# Designing a minibinder against a ribonuclease P protein

The target was the protein component of ribonuclease P from Psychroflexus, part of the enzyme that trims the 5′ ends of precursor tRNAs.

Target sequence: MSTQGFPKSEHLKSKKAIDELFLKKHSVKGYPIRLMFHQNEEESHKVGFVVPKRLIRLAVSRNKIKRQLREAYRLQKHHIEKLPPQNMMFVLIGKKPLSFQEIEACVLKCLTKLKVKADEKENHIK

The starting binder had 67 residues, folded into two helices joined by a loop.

Starting sequence: DKEEENMRWRGNLAIFTRNFLRIVEEDEYEDGPISEPVPASEIIALAYSIAQELLEQVRAADAEAAQ

Predicted structure:
Amino acid sequence: MSTQGFPKSEHLKSKKAIDELFLKKHSVKGYPIRLMFHQNEEESHKVGFVVPKRLIRLAVSRNKIKRQLREAYRLQKHHIEKLPPQNMMFVLIGKKPLSFQEIEACVLKCLTKLKVKADEKENHIK
Amino acid sequence: DKEEENMRWRGNLAIFTRNFLRIVEEDEYEDGPISEPVPASEIIALAYSIAQELLEQVRAADAEAAQ
Repeated sequence: MSTQGFPKSEHLKSKKAIDELFLKKHSVKGYPIRLMFHQNEEESHKVGFVVPKRLIRLAVSRNKIKRQLREAYRLQKHHIEKLPPQNMMFVLIGKKPLSFQEIEACVLKCLTKLKVKADEKENHIK
Repeated sequence: DKEEENMRWRGNLAIFTRNFLRIVEEDEYEDGPISEPVPASEIIALAYSIAQELLEQVRAADAEAAQ
């Protein structure tokens, strides 16, 4: 599957994968975005995006934010390319309005923190 | 069975809601303070909204796979 598209191998929509996210898993925050994650045993990262109706009432606005999150992830997923495959869910958790550049920064913050936690590199080795 | 599957998803919804509440409360210390605490009722409502969206996504995926 291509890293440019949103292939089924990258969809976080399997029943099993969603059940695992309903369990207590790791998360990191780049407010107002939260990234929930859990290492999977598959061949690729799986990612989903949630913009809750409670925070963003207009469907057009929710779809725009989902597109922006997806695009920000696609542009920056190379940062976690070398990690073991992860199930991931980007979730909007606050009402703070964001430009695309701000969404990009929030996604980068989440991915950087994910990389640190998944690698455990500096916290345990040193 | 559709009804049995719905009951399982509602159970997962409740579990997710509780876990999400805990994660949000704990994470506020980890990343530094959010300027004001959010009441638990707002976090719970948010968790239900997120879980509802996830359920809709899974049902759409199941419908696609059943073709």

The site on the target combined hydrophobic side chains, including Ile18 and Phe22 on a helix and Val50, Met89 and Val91 on strands, with basic ones such as Lys15, Arg34, Arg54 and Lys66. All structures and binding effects here were computed rather than measured. Substitutions always refer to the binder, and each variant was built on the working design, the best one up to that point.

1. The I15E + D27E + I50F + E53P variant was predicted to bind more weakly than the starting design. It had no reliable docked structure. Binder Ile50 had rested against target Val50, Pro52 and Val91, where phenylalanine may have been too bulky, and proline at nearby position 53 could have disrupted the second helix.

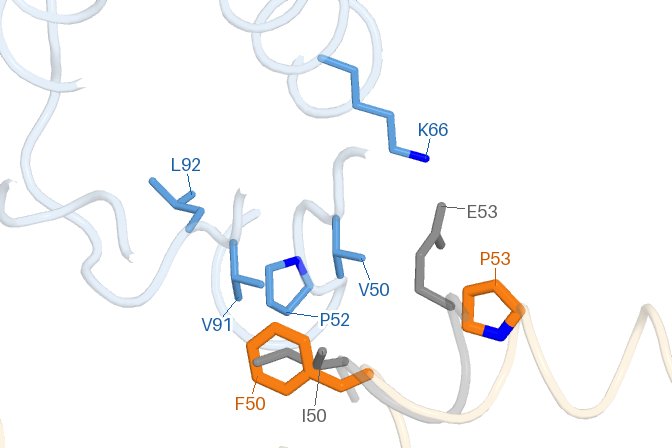
I50F and E53P beside target Val50, Pro52, Lys66 and Val91, with old side chains in gray, new ones in orange and target residues in blue. Throughout, dashed lines are the polar contacts of just the one model drawn; some don't hold up in repeat predictions, and the text doesn't count them.

2. R8Y + D27N + E53K + E64K was expected to weaken binding. No dependable pose emerged. Binder Asp27 had formed a salt bridge with target Arg34, while Glu53 and Glu64 had grazed target Lys66 and Lys8. Neutralizing the aspartate and reversing both glutamates plausibly suited this basic surface poorly.

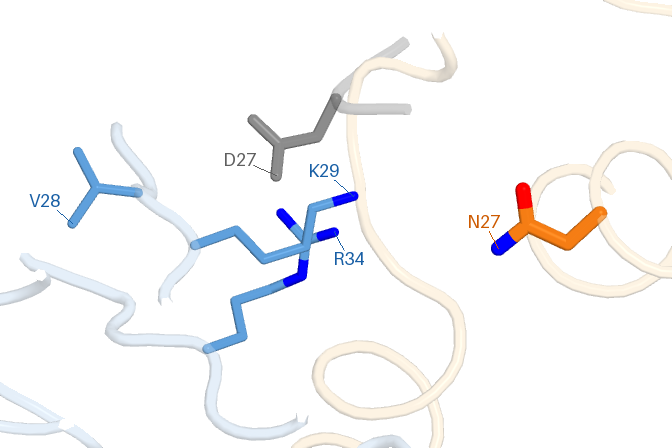
D27N near target Val28, Lys29 and Arg34, with the variant overlaid on the earlier pose.

3. E30W + D31Q + E42R + Q57W made a worse binder, by prediction. Its position on the target was uncertain. Binder Asp31 had paired with target Lys113, Glu42 had lain near target Arg54, and Gln57 had hydrogen-bonded to the backbone of target Phe49. Lost negative charge and a bulky tryptophan in place of that glutamine were both possible causes.

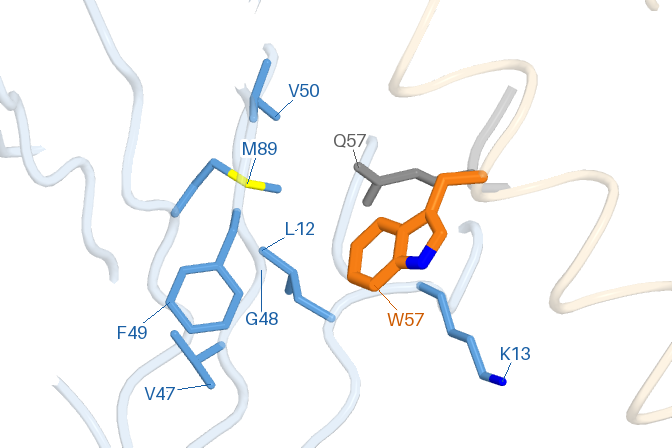
Q57W near target Lys13, Phe49 and Val50, with the variant overlaid on the earlier pose.

4. Predicted binding after V24L + D27T + Q57R + A61R was weaker. The complex could not be modelled with confidence. Threonine could not replace the salt bridge from binder Asp27 to target Arg34. The arginines replaced the glutamine bonded to target Phe49 and an alanine touching target Lys13, where added positive charge may have been repelled.

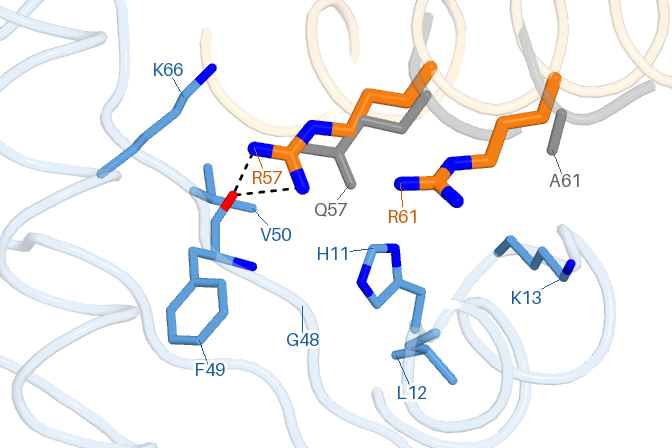
Q57R and A61R near target Lys13, Phe49 and Lys66.

5. For E42L + E53A, the computed change in binding was a decrease. No convincing pose was found. These binder glutamates had only brushed their target neighbors, Arg54 for Glu42 and Val50 and Lys66 for Glu53. Charges attract at a distance, so they may have mattered more than such light contact suggested.

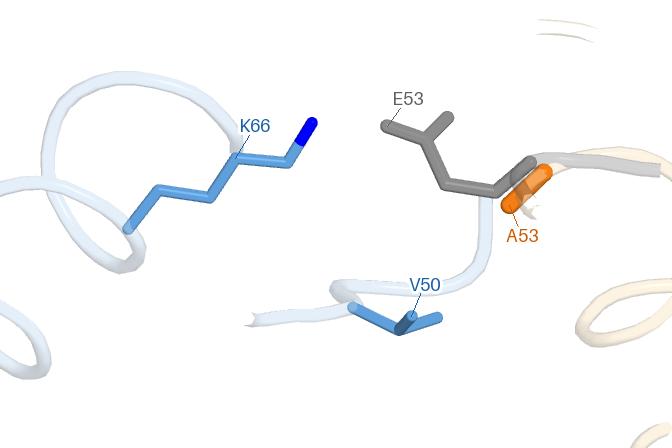
E53A beside target Val50 and Lys66.

6. The E5D + N19A variant was predicted to bind about as well as the working design. Binder Asn19 had hydrogen-bonded to the backbone of target Phe22, whereas Ala19 touched target Lys25. Asp5 made no lasting contact. Binder Trp9 and Asn12 lost their contacts, but Phe20 reached target Met36 and Val91, perhaps compensating. The variant was not kept.

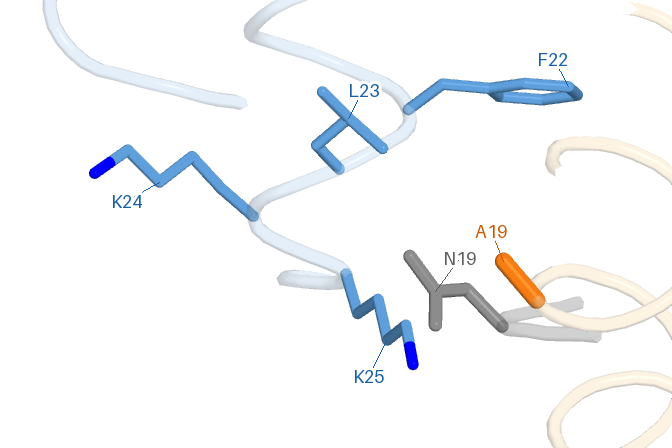
N19A near target Phe22, Leu23 and Lys25.

7. N19E + E42A was expected to weaken binding. The model gave no trustworthy pose. Glutamate could not donate the hydrogen bond that binder Asn19 had made to target Phe22, although the alanine variant had managed without it. An awkwardly placed charge at 19, or loss of the acid near target Arg54, seemed likelier explanations.

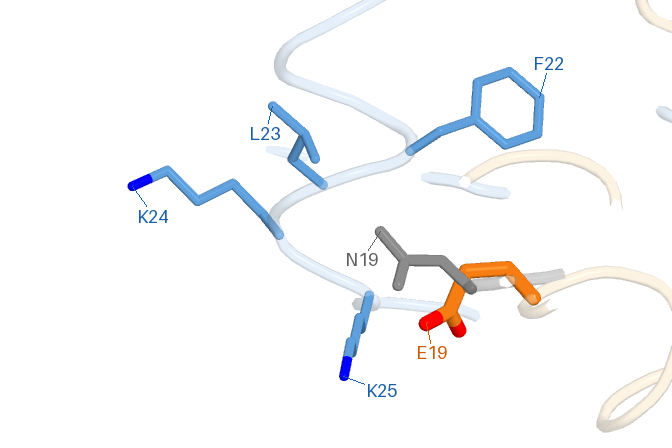
N19E near target Phe22, Lys24 and Lys25.

8. F16L + R22S + I23L + D27A brought no real change in predicted binding. Binder Leu16 only grazed target Phe22, which Phe16 had pressed against, and Leu23 met target Met36 where Ile23 had met Arg34. Ala27 gave up the salt bridge to target Arg34, so that pairing appeared dispensable here, perhaps offset by binder Phe20 reaching target Phe22. The working design stayed unchanged.

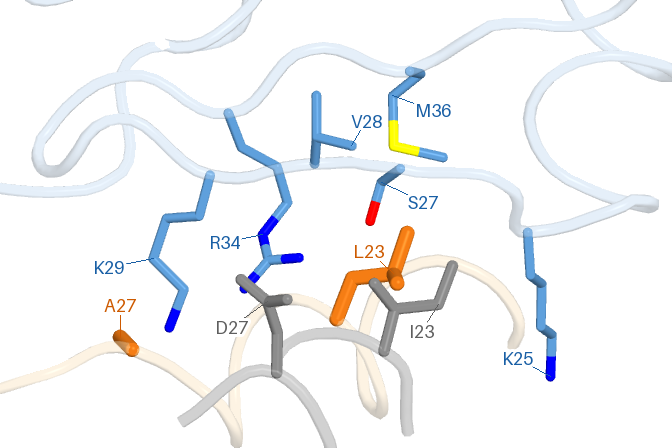
I23L and D27A near target Lys29, Arg34 and Met36.

9. Modelled binding after F16L + E25L was stronger. Binder Leu16 preserved the contact with target Phe22, while position 25 had no persistent partner before or after. Binder Phe20 gained contacts with target Phe22 and Arg34, and an unfavorable approach of binder Arg8 to target Lys15 disappeared. The smaller leucine may have let the first helix settle differently, but neither substitution was tested alone. Both were carried forward.

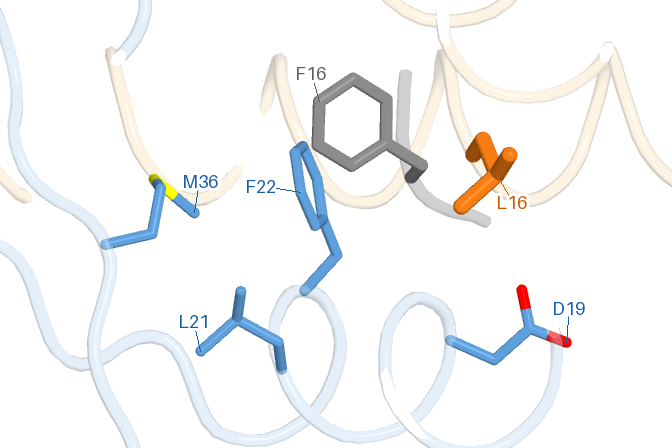
F16L near target Asp19, Phe22 and Met36.

10. For E26R + S49G, predicted binding went down. Binder Arg26 still touched target Lys25 but lost the salt bridge Glu26 had made. Ser49 had hydrogen-bonded to the backbone of target Lys53 and Arg54, whereas glycine, lacking a hydroxyl, merely brushed target Pro52. Salt bridges from binder Glu42 and Glu64 also vanished, so the cost probably extended beyond the substituted positions.

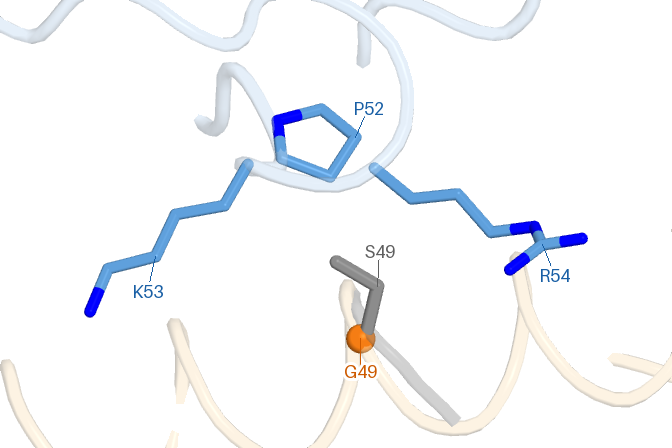
S49G beside target Pro52, Lys53 and Arg54.

11. The I50V + E53N + L55H + V58T variant was predicted to be a far weaker binder than the working design. It could not be placed reliably. Valine shortened binder Ile50 at the hydrophobic patch, and asparagine removed the charge that Glu53 now paired with target Lys66. Binder Leu55 and Val58, both against target Lys15, became more polar. Together these changes probably undermined the second helix's hold.

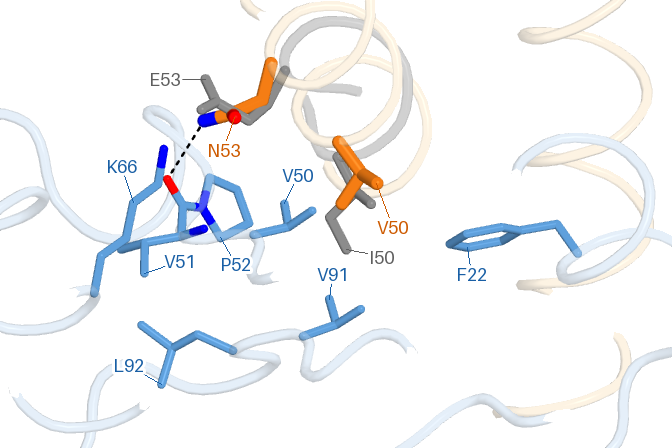
I50V and E53N near target Val50, Pro52, Lys66 and Val91.

12. P33S + A40S + S41E + Q52E was expected to improve binding. None of these positions, in the binder's loop and second helix, touched the target consistently before or after, so contacts did not explain the gain. Extra negative charge or a more relaxed loop might have contributed. This became the working design.

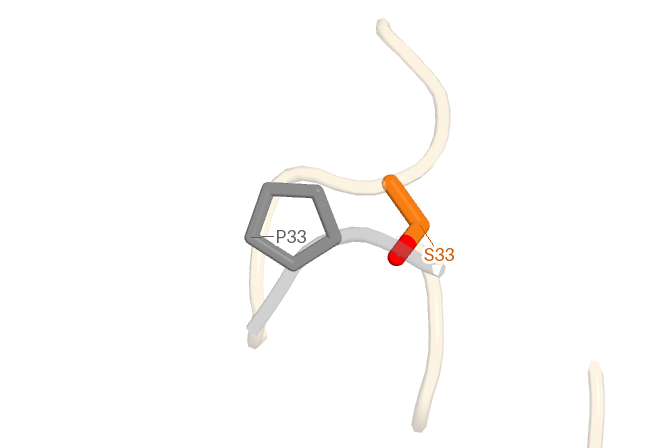
P33S, with no target residue close enough to be drawn.

13. N12E + F20I + L54E + A61S gave a far worse binder in the predictions. No credible pose remained. Binder Leu54 had nestled among target Ile18, Phe22, Val50 and Met89, and burying a charge there would likely be costly. The variant also shrank binder Phe20, which had covered target Phe22 and Met36, and altered the residues touching target Lys15 and Lys13, so the cause was not isolated.

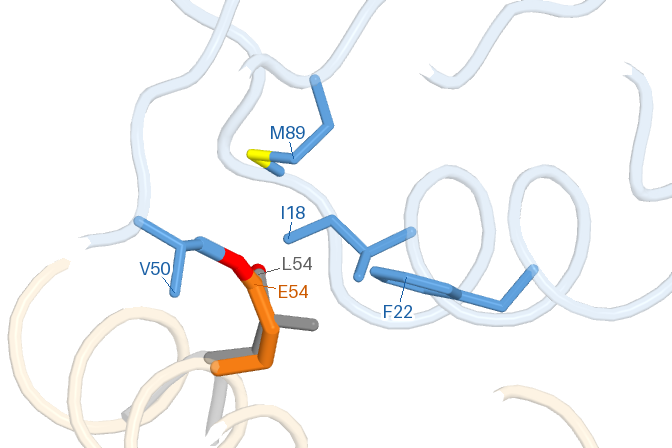
L54E among target Ile18, Phe22, Val50 and Met89.

14. Computed binding after R10Y + G11L + E30R + S35E was far stronger. None of these positions had a stable target contact in either design, but the pose shifted. Binder Asn6 gained a hydrogen bond to target Lys15, and Trp9 settled against target Lys15 and Ile18. Binder Asn12 left target Lys15, while Leu16 and Asn19 left target Phe22. The effect was presumably indirect, perhaps because leucine favors a helix more than glycine does. All four substitutions were carried forward.

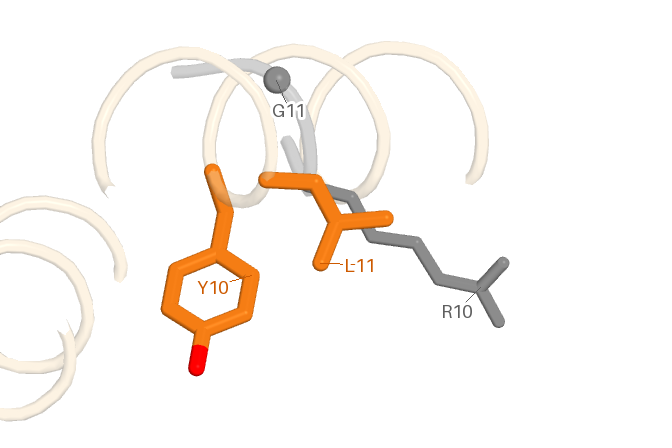
R10Y and G11L, with the old binder overlaid on the new pose and no target residue close enough to be drawn.

15. For Y29F + R59K, predicted binding was essentially unchanged. Both were conservative swaps at positions without lasting target contacts. Binder Trp9 picked up a contact with target Asp19, while binder Lys2 came near the like-charged target Lys15. Neither substitution was kept.

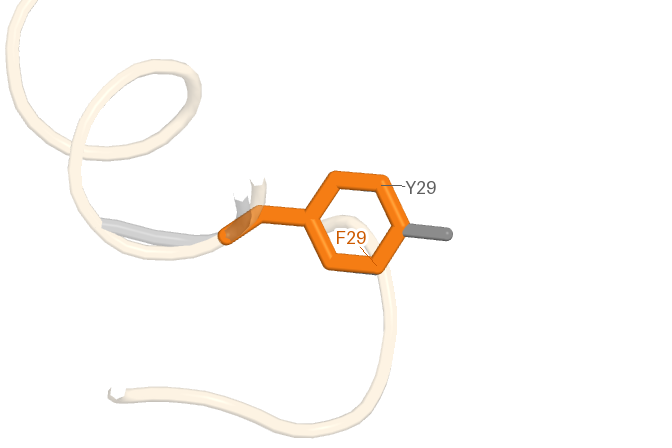
Y29F, with no target residue close enough to be drawn.

16. The E28V + D31Q + E53W + E64D variant was predicted to bind far more weakly than the working design. Its docking was unresolved. In the shifted pose, binder Glu28, Asp31, Glu53 and Glu64 had formed salt bridges with target Arg34, Lys29, Lys66 and Lys8, respectively. Removing the first three charges and shortening the last side chain probably cost much of that attraction.

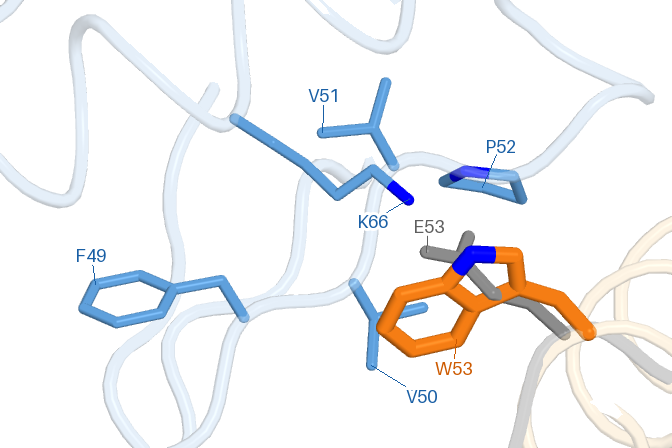
E53W near target Val50, Pro52 and Lys66, with the variant overlaid on the earlier pose.

17. E5M + V24A + D27E + E53R was expected to weaken binding greatly. Again, no pose was reliable. Arginine at 53 put a positive charge where glutamate had paired with target Lys66. Alanine also trimmed binder Val24, which had leaned on target Arg34, and glutamate lengthened Asp27, which had bridged target Lys29 and Arg34. The charge reversal was a likely contributor.

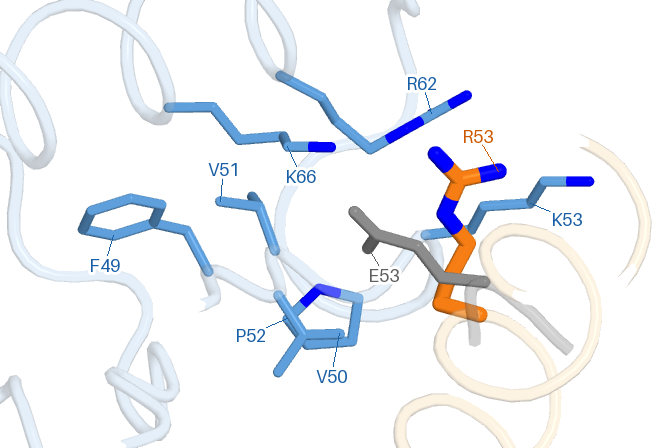
E53R near target Val50, Arg62 and Lys66.

18. L16F + D27V + E41S + D62E made a far worse binder, as modelled. Binder Leu16 had touched target Leu23, whereas the restored phenylalanine met target Ile18 and Asp19. The pose shifted, and binder Asn6 and Trp9 lost their hold on that target helix, possibly displaced by the larger ring. Val27 also forfeited the salt bridges to target Lys29 and Arg34. Positions 41 and 62 stayed out of contact.

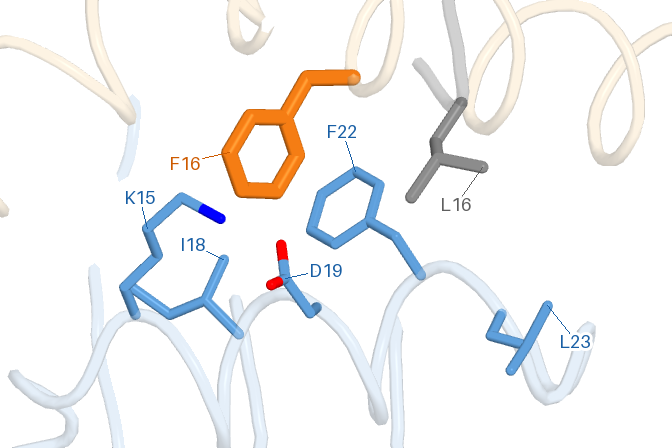
L16F near target Ile18, Asp19, Phe22 and Leu23.

19. Predicted binding after E5F + L13F + L25D + L54I was far weaker. Binder Leu13 had lain against target Ile18 and Phe22, and Leu25 against target Ile93, but neither replacement held a contact, nor did Phe5. Ile54 retained most of leucine's partners but missed target Met89. These losses suggested that side-chain shape mattered as well as hydrophobicity.

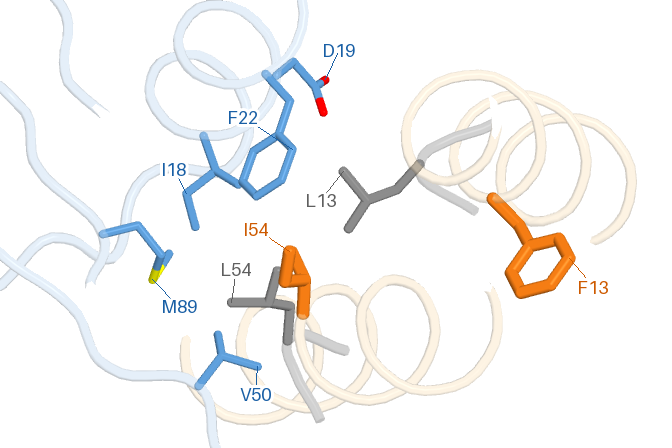
L54I and L13F near target Ile18, Phe22, Val50 and Met89.

The best design overall was variant 14, which carried R10Y + G11L + F16L + E25L + E30R + P33S + S35E + A40S + S41E + Q52E. It had a confidently modelled interface and was predicted to bind far better than the starting design.

Final sequence: DKEEENMRWYLNLAILTRNFLRIVLEDEYRDGSIEEPVPSEEIIALAYSIAEELLEQVRAADAEAAQ

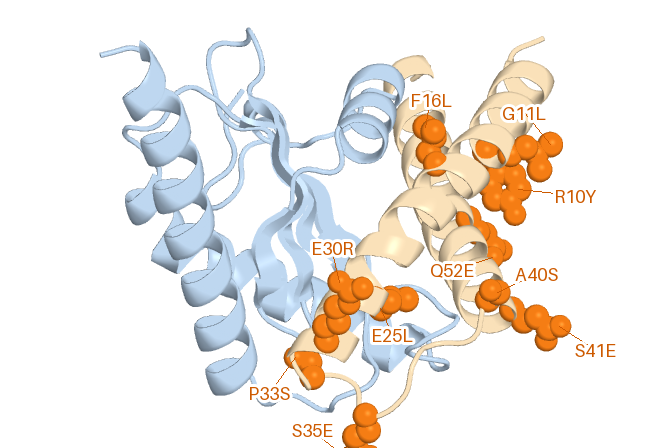
The final complex, with the target in pale blue, the binder in pale orange and side chains that differ from the start as orange spheres.

For this target, the predictions favored a closely fitted hydrophobic center. Binder Ile50 covered target Val50, Pro52 and Val91, with Leu46 alongside, and Leu54 sat among target Ile18, Phe22, Val50 and Met89. On the first helix, Trp9, Leu13, Leu16 and Phe20 lined the target surface from Lys15 to Leu23, and Leu25 reached target Ile93. Binder Ser49 and Gln57 supplied neutral polar groups that hydrogen-bonded to the target backbone.

Around that center, the predictions favored acids: binder Asp27, Glu28 and Asp31 facing target Lys29 and Arg34, Glu42 facing target Arg54, Glu53 facing target Lys66, and Glu64 facing target Lys8. Every variant that replaced Glu42 or Glu53 fared worse, though always with other substitutions present.

The changes to avoid, by these predictions, were stripping or reversing those charges, burying a charge in the center, and reshaping its closely fitted side chains. Positions outside the interface were also worth varying, since the largest predicted gain came from substitutions that made no steady contact with the target.